Substitutions in an antibody Fv against a Streptomyces carrier domain

A methionine projects from a helix at this site on a Streptomyces carrier domain-containing protein, with hydrophobic and acidic residues nearby. All structures and binding effects described here were computed, and none was measured in a laboratory.

Target sequence: MEAQEEIERWVLSVCEKIGLRAADVNADFFEAGGNSLAAMKIISQAEETFGEDALPPDDLFSRSTVREIAACILANSGRAPVTSES

Starting Fv: VH: QVQLVQSGAEVKKPGASVKVSCRASGYTSTRYGISWVRQAPGQGLEWMGWISLYNGNTDYSQKLQGRVTMTTDTSTNTVYMELRTLQSDDTAVYYCARFIGFFDDILFFYMSGVWGQGTTVTVSS VL: DVVMTQSPLSLPVTLGQPASISCRSSQSLVHLDGKNYLNWFQQGPGQSPRRLIYKASLRSSGVPDRFSGSGSGTDFTLKISRVEAEDVGVYYCMQDVQLPFTFGGGTKVEIK

Predicted structure:
């Protein structure tokens, strides 16, 4: 509950850092001015903070509101078991 | 979990062609491509080219241009790499590896950690 | 093409001790997003390459934290904080900032 809201605030802060104006969690990343460069910046930041594949490009293009991005990160980050290869 | 499963080993004579398959199994993104990388015995890794499963675009290394063709079958999530006019120095293990990117504007591409098991191709008279 | 140069070519190591591998590129690996697109792979005998590090410093899933990557621009380092027996093999750096993707010549790590 608070994890989703925490990630939403993180997404908003990243949007601000990369120069997008996203007013709230309903803002759409691409309508706020996001392009492929901005997308790679937020994807890289998400992987840095939450781990590999935290925000896949397909998911960002498909579900691109701040709320949806945060939900994607939550679903992918640390909640899924890390599978050891043997 | 995504795995790349390649076709089995091949023994060919000089002048022949080889076609190696690489099939993605498990759940996969619709925006990815396959790079091919080969490794001759006792040698390092050499990038051969790539193909996008999203739109079918290809780019081949200059060394292999004209001898290599990569194709897709999206209904089976399979990529094929065909190398023609084989010579003995084409003897190598051939790997497929997934890469990810934004295929609409082709600005960013990067390799993922998903590699196939390798396919040994031996070219001998 | 971006030329990738590794050193050393051969690195004998002692179990439990640190090890370090260098990679230098002929051009900056900084992409438009400000990140360095430099990867480290390990290839054990008879195995496919396994990615350890991507974007210069990010560990791939399942890679032990004794592996770390650092560097920027044209100079990069892979460090193993405490070498284990399973760490033997050939290590390659690779750039994916521009096509064609290019690999370093490899560093063979073996237990002495």
């Amino acid at each position: 509950m608070e994890a989703q809201e925490e990630i939403e605030r993180w997404v908003l802060s990243v949007c601000e850092k990369i120069g997008l104006r996203a007013a709230d969690v309903n803002a759409d990343f691409f309508e706020a001015g996001g392009n492929s460069l901005a997308a790679m910046k937020i994807i890289s930041q998400a992987e840095e903070t939450f781990g590999e594949d935290a925000l896949p490009p397909d998911d960002l293009f498909s579900r691109s509101t701040v709320r949806e991005i945060a939900a994607c990160i939550l679903a992918n980050s640390g909640r899924a078991p890390v599978t050891s290869e043997s | 979990q995504v795995q790349l499963v390649q076709s089995g080993a091949e023994v060919k004579k000089p002048g022949a062609s080889v076609k190696v398959s690489c099939r993605a199994s498990g759940y996969t993104s619709t925006r990815y491509g396959i790079s091919w990388v080969r490794q001759a015995p006792g040698q390092g890794l050499e990038w051969m080219g790539w193909i996008s499963l999203y739109n079918g675009n290809t780019d081949y290394s200059q060394k292999l241009q004209g001898r290599v063709t990569m194709t897709t079958d999206t209904s089976t999530n399979t990529v094929y790499m065909e190398l023609r006019t084989l010579q003995s120095d084409d003897t190598a293990v051939y790997y497929c590896a997934r890469f990810i990117g934004f295929f609409d504007d082709i600005l960013f591409f990067y390799m993922s950690g998903v590699w196939g098991q390798g396919t040994t191709v031996t070219v001998s008279s | 093409d971006v030329v990738m140069t590794q050193s050393p070519l051969s690195l004998p190591v002692t179990l439990g001790q640190p090890a370090s591998i260098s990679c230098r590129s002929s051009q900056s690996l900084v992409h438009l997003d400000g990140k360095n697109y430099l990867n480290w792979f390990q290839q054990g005998p008879g195995q496919s390459p396994r990615r350890l590090i991507y974007k210069a410093s990010l560990r791939s899933s399942g890679v032990p934290d004794r592996f770390s990557g650092s560097g920027s621009g044209t100079d990069f380092t892979l460090k193993i904080s405490r070498v284990e027996a399973e760490d033997v093999g050939v290590y390659y750096c690779m750039q994916d900032v521009q096509l064609p993707f290019t690999f370093g010549g490899g560093t063979k790590v073996e237990i002495k």

Numbering is sequential along each chain. In the starting model, VH F102, F108 and Y110 of CDR-H3 surrounded target M40, while VH S29 and R31 of CDR-H1 met target D58. VL faced target S44, E47, E48 and E52. Each step was built on and compared with the parent, meaning the best design up to that point.

Step 1. VL L32Y, in CDR-L1, was predicted to impair binding. Leucine had only grazed target L37, and tyrosine merely brushed L37, M40 and K41 of the target. VL Y54 also lost its packing against target E47 and E52, so the larger ring may have unsettled VL for little return. The parent stayed.

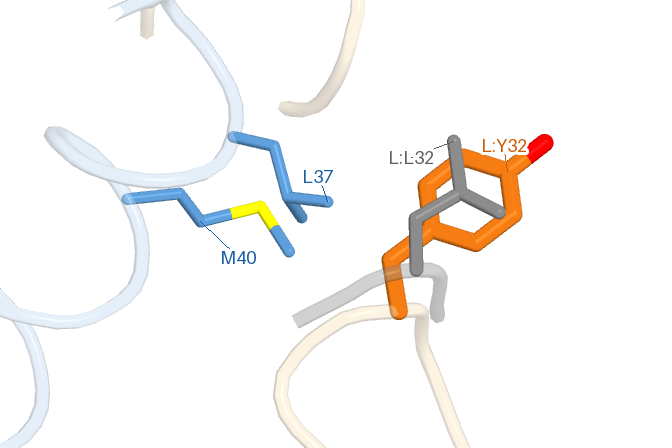
VL L32Y near target L37 and M40, with the old side chain gray, the new one orange and target residues blue. In every panel, a dashed line is a polar contact in that particular model; the description keeps to bonds found in a majority of the models.

Step 2. VH F102Y, in CDR-H3, was expected to hurt and was dropped. Phenylalanine had nestled among target A39, M40, I43, P57 and F61, whereas tyrosine hardly reached P57. VH F108 and Y110 lost contacts too, though VL H31 and D33 gained some. The hydrophobic patch probably could not accommodate the added hydroxyl.

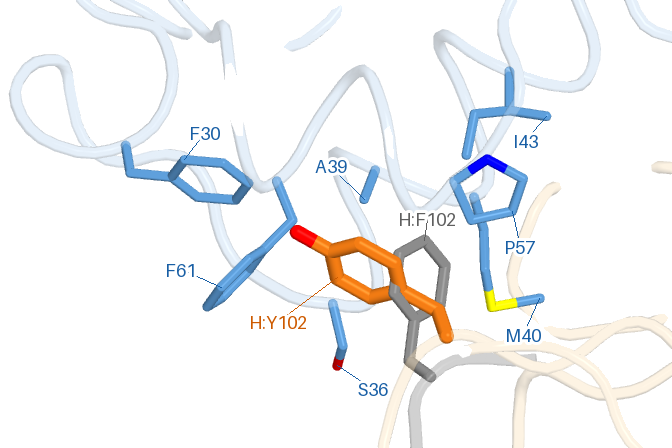
VH F102Y with target A39, M40, I43, P57 and F61.

Step 3. With VH D105G, in CDR-H3, binding was predicted to suffer. Glycine lost the aspartate's hydrogen bond to target S36. Neighboring VH D104 took over that bond, but VH R31 lost its salt bridge to target D58. The extra flexibility of glycine may have loosened the loop, and aspartate was retained.

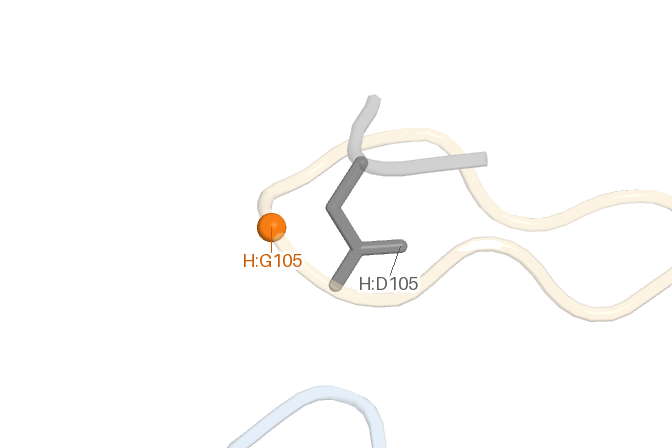
VH D105G, with the old binder laid onto the new pose and no target residue close enough to draw.

Step 4. VH G113L, near the end of CDR-H3, was predicted to impair binding severely. Glycine had skimmed target E52; leucine skimmed target D58 instead, in a shifted pose. The bridge from VH R31 to target D58 broke, and VH F102 left target A39. The loop may have had no room for a bulky side chain here, and glycine stayed.

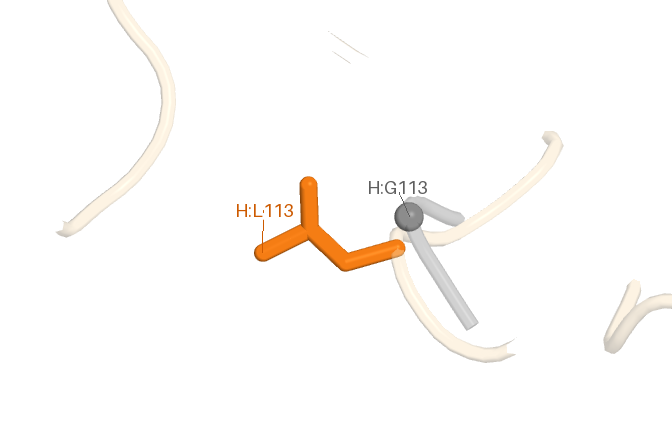
VH G113L, with the old binder laid onto the new pose and no target residue within drawing range.

Step 5. VH Y110L, in CDR-H3, was expected to hurt. Tyrosine had rested against target M40, but the pose moved and leucine settled against target P57. Packing was also lost at target F61, S44 and E47. Aromatic rings pair well with methionine, which may explain why leucine was a poor replacement. It was not kept.

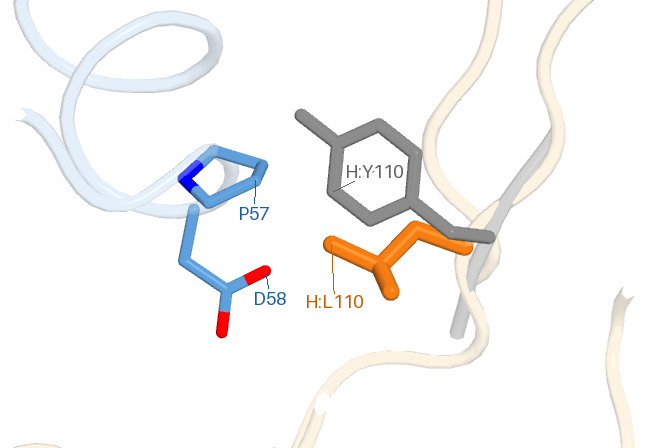
VH Y110L near target P57 and D58, with the old binder laid onto the new pose.

Step 6. VL K35R, in CDR-L1, was predicted to improve binding and became the parent. Both side chains lay against target S44 and formed a salt bridge with target E48, so the contacts alone did not explain the gain. Arginine's broad guanidinium group may have met the carboxylate with better geometry.

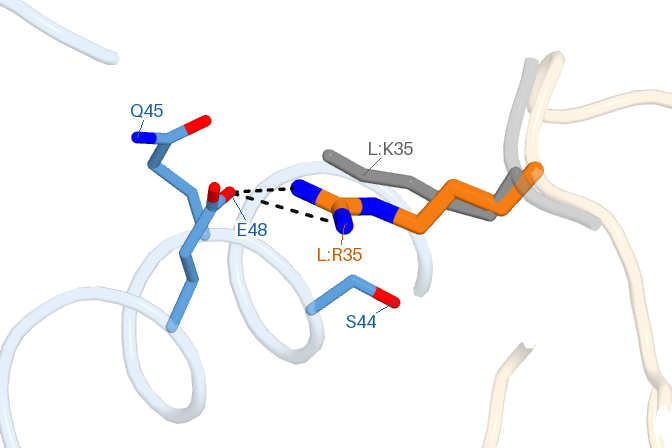
VL K35R with target S44, Q45 and E48.

Step 7. VH L107F in CDR-H3, combined with VL R35K, was predicted to impair binding. Phenylalanine lost the leucine's faint contact with target S36 and L37, while lysine kept the bridge to target E48 but left S44. Undoing step 6 plausibly contributed, though the effect of L107F could not be separated. Neither substitution was kept.

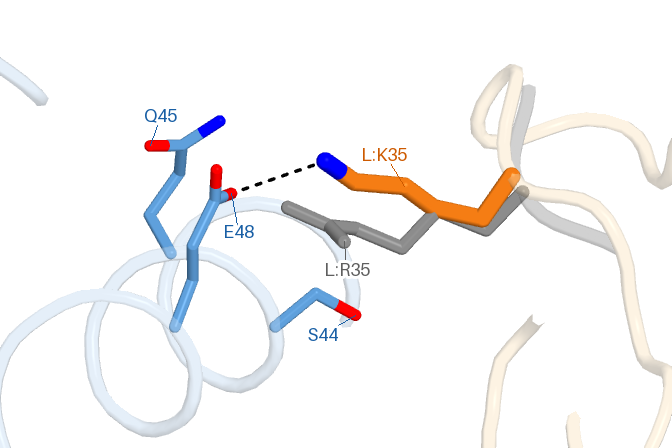
VL R35K with target S44, Q45 and E48.

Step 8. VH F102L left predicted binding about the same. Leucine held on to target M40 and P57, trading A39 and I43 for S36. Elsewhere, VH R31 reached target P57 and VL R35 hydrogen-bonded to target Q45. The patch apparently accepted a nonpolar side chain without a ring, but the parent kept phenylalanine.

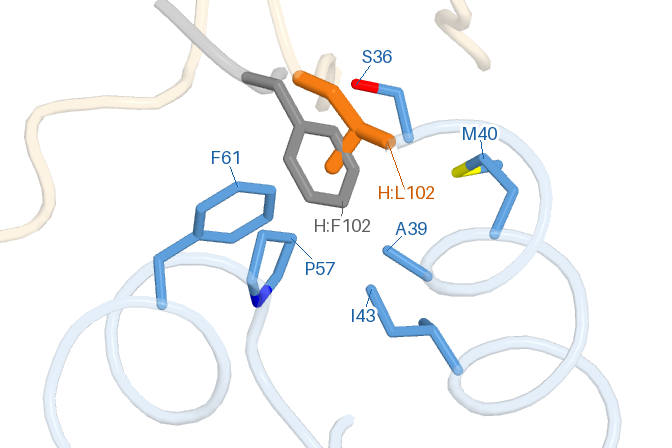
VH F102L with target S36, A39, M40, I43, P57 and F61.

Step 9. VH Y110L, now on the parent carrying VL R35, was expected to hurt. This time leucine stayed against target M40, as tyrosine had. The contact alone was evidently not enough, and the broader aromatic face may have covered the methionine better. Tyrosine remained.

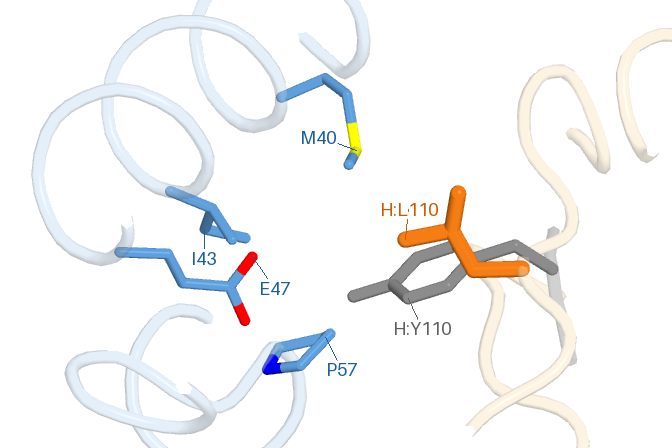
VH Y110L with target M40, I43, E47 and P57.

Step 10. VH Y110R together with VL S60K, in CDR-L2, was predicted to impair binding greatly. Tyrosine had covered target M40 and serine had just reached target E52, but the variant could not be placed reliably, so its contacts were unknown. A charge beside the methionine might have been costly, though neither substitution could be blamed individually. Both were discarded.

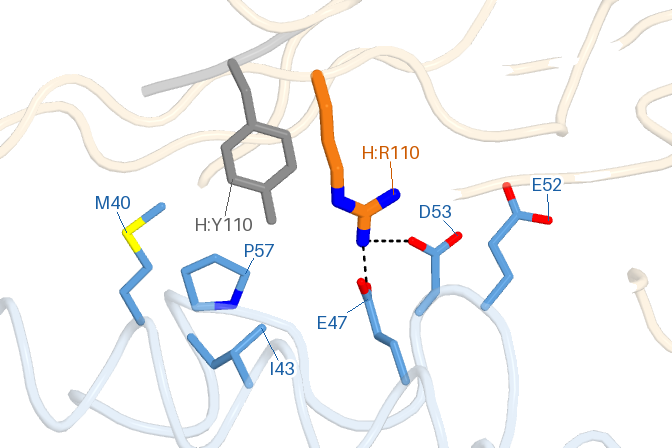
VH Y110R with target M40, I43, E47, E52, D53 and P57.

Step 11. VL Y54E, in the framework just before CDR-L2, was expected to hurt badly. Tyrosine had leaned on target E47, and with glutamate no trustworthy binding arrangement emerged. Losing the ring while bringing a negative charge close to target E47 and E52 was a likely cause. The parent was unchanged.

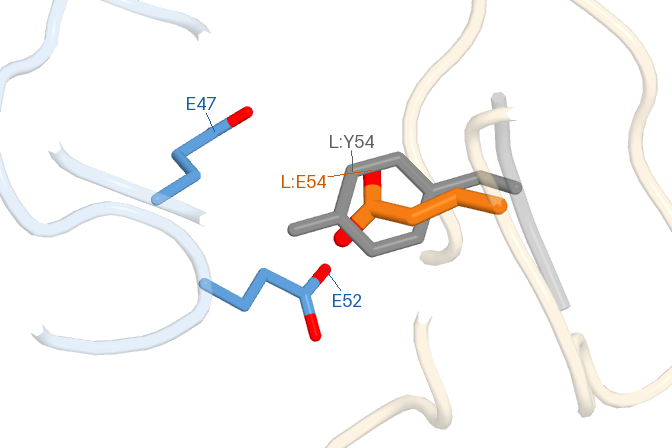
VL Y54E near target E47 and E52, with the variant laid onto the earlier design's pose.

Step 12. On the current parent, VH D105G was predicted to impair binding. The hydrogen bond to target S36 disappeared, as did the contact between VH I100 and target P57. New contacts from VH Y32 to target P57 and VL R35 to target Q45 did not compensate. Aspartate stayed, probably useful for both its bond and the loop's shape.

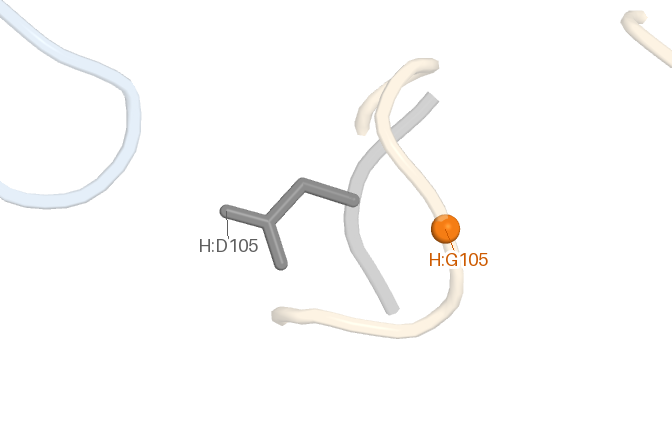
VH D105G, with the old binder laid onto the new pose and no target residue near enough to show.

Step 13. VH F102M was expected neither to help nor to hurt appreciably. Methionine kept target M40 and P57, gave up A39 and I43, and reached F61. Like leucine, this flexible nonpolar side chain seemed able to adapt to the patch. The parent was retained.

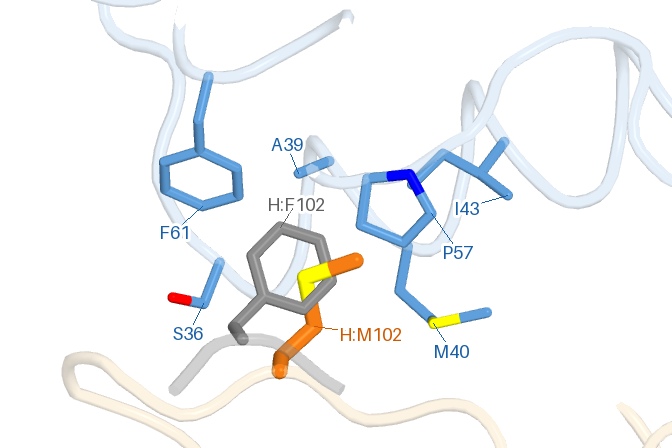
VH F102M with target S36, A39, M40, I43, P57 and F61.

Step 14. VH I106Y, in CDR-H3, was predicted to improve binding and was carried forward. Neither residue touched the target consistently, and VL K55 even lost its salt bridge to target E47. The contacts did not account for the gain; an effect on loop conformation was one possibility.

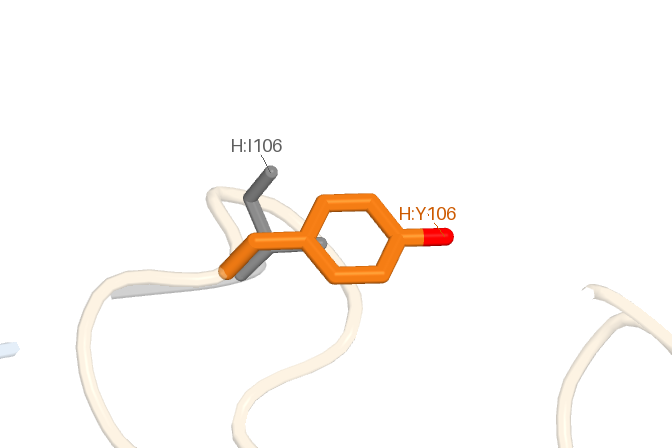
VH I106Y, with no target residue close enough to draw.

Step 15. VH F102L, on the parent carrying VH Y106, made little difference to predicted binding. Leucine retained target A39, M40, I43 and P57 while losing S36 and F61. Covering the middle of the patch appeared to be sufficient, and phenylalanine again stayed.

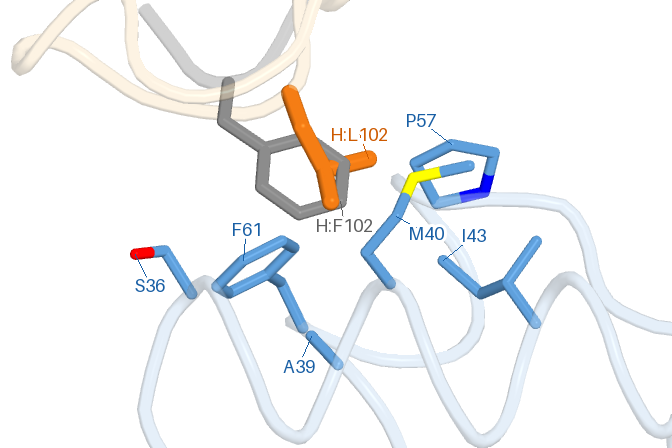
VH F102L among target S36, A39, M40, I43, P57 and F61.

Step 16. VH S29K and VH R31F, both in CDR-H1, were together expected to help, and the pair became part of the parent. Lysine lost the serine's hydrogen bond to target D58 and found no lasting partner. Phenylalanine gave up the arginine's salt bridge to D58, but lay across target P57, D58 and F61. Elsewhere, VH R98, I100 and F102 lost contact with target D53, P57 and I43, respectively. Nonpolar coverage may have outweighed these losses, but neither substitution was tested alone.

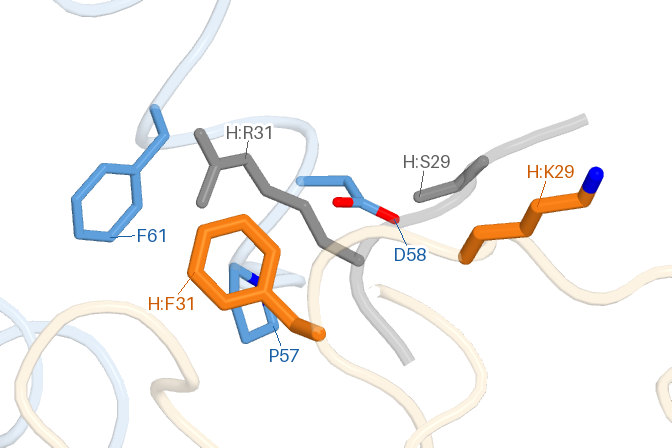
VH R31F and S29K with target P57, D58 and F61.

Step 17. Predicted binding was essentially unchanged by VL S61K, in CDR-L2. The backbone hydrogen bond to target E52 survived, while packing replaced serine's other hydrogen bond. Lysine formed no salt bridge, suggesting that the backbone mattered more than the side chain. Serine was kept.

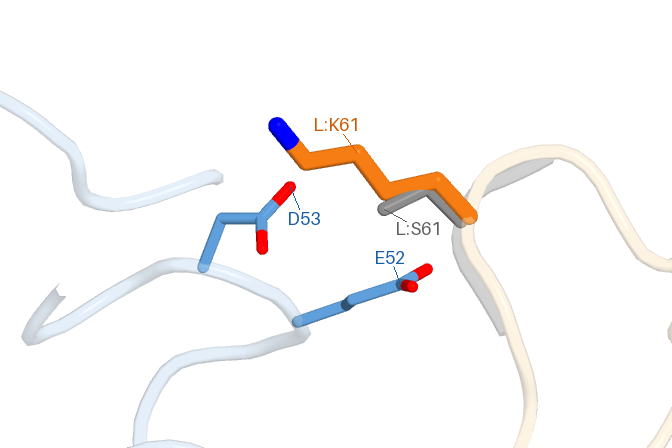
VL S61K with target E52 and D53.

Step 18. VH Y32L, in CDR-H1, was predicted to impair binding and was not adopted. Tyrosine had lightly touched target P56 and D58, whereas leucine made no persistent contact. VH R98 regained its bridge to target D53, but VH F102 lost target A39. The ring may have helped support the neighboring loops.

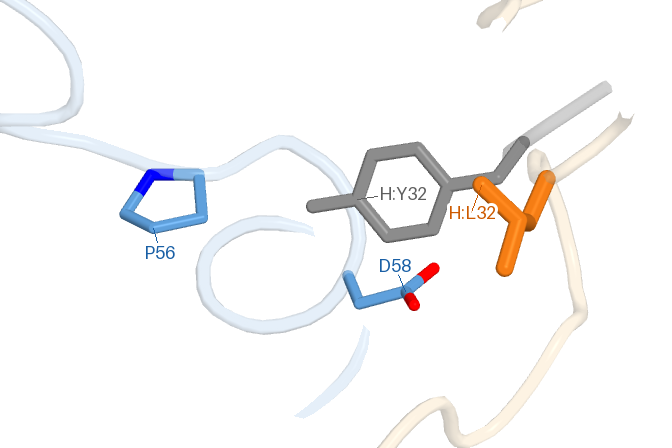
VH Y32L with target P56 and D58.

The best design came from step 16 and carried VH S29K, R31F and I106Y plus VL K35R. It was predicted to bind far better than the starting Fv, with a confidently modelled interface.

Final Fv: VH: QVQLVQSGAEVKKPGASVKVSCRASGYTKTFYGISWVRQAPGQGLEWMGWISLYNGNTDYSQKLQGRVTMTTDTSTNTVYMELRTLQSDDTAVYYCARFIGFFDDYLFFYMSGVWGQGTTVTVSS VL: DVVMTQSPLSLPVTLGQPASISCRSSQSLVHLDGRNYLNWFQQGPGQSPRRLIYKASLRSSGVPDRFSGSGSGTDFTLKISRVEAEDVGVYYCMQDVQLPFTFGGGTKVEIK

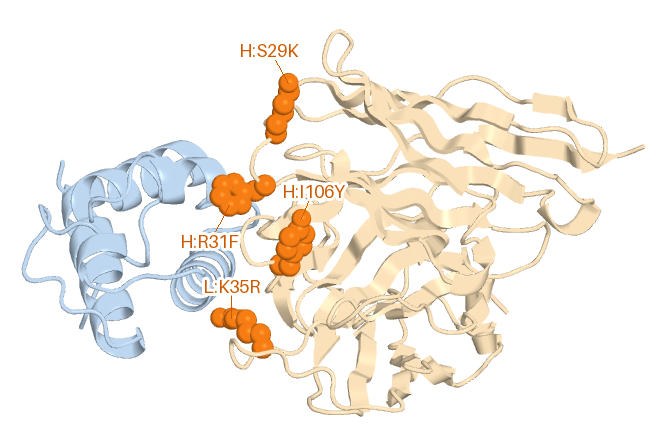
The final complex, with the target pale blue, the binder pale orange and side chains that differ from the start as orange spheres.

For this target, the predictions favored nonpolar coverage of the patch around M40, P57 and F61, with polar partners at its edges. At VH 102, phenylalanine, leucine and methionine served about equally. Target M40 was covered by VH F108 and Y110, with tyrosine preferred to leucine at 110. VH F31, favored in combination with K29, covered target P57 and F61, while VH T28 hydrogen-bonded to target D58 and VH D105 to target S36. The predictions also favored tyrosine at VH 32 and 106, despite little or no direct contact.

On the acidic side, the models favored arginine at VL 35 against target E48 and tyrosine at VL 54 against target E47 and E52. VL R51 and the backbone of VL S61 also held target E52. The predictions argued against a hydroxyl on the VH 102 ring, a negative charge at VL 54, glycine at VH 105, and added bulk at VH 113 or VL 32.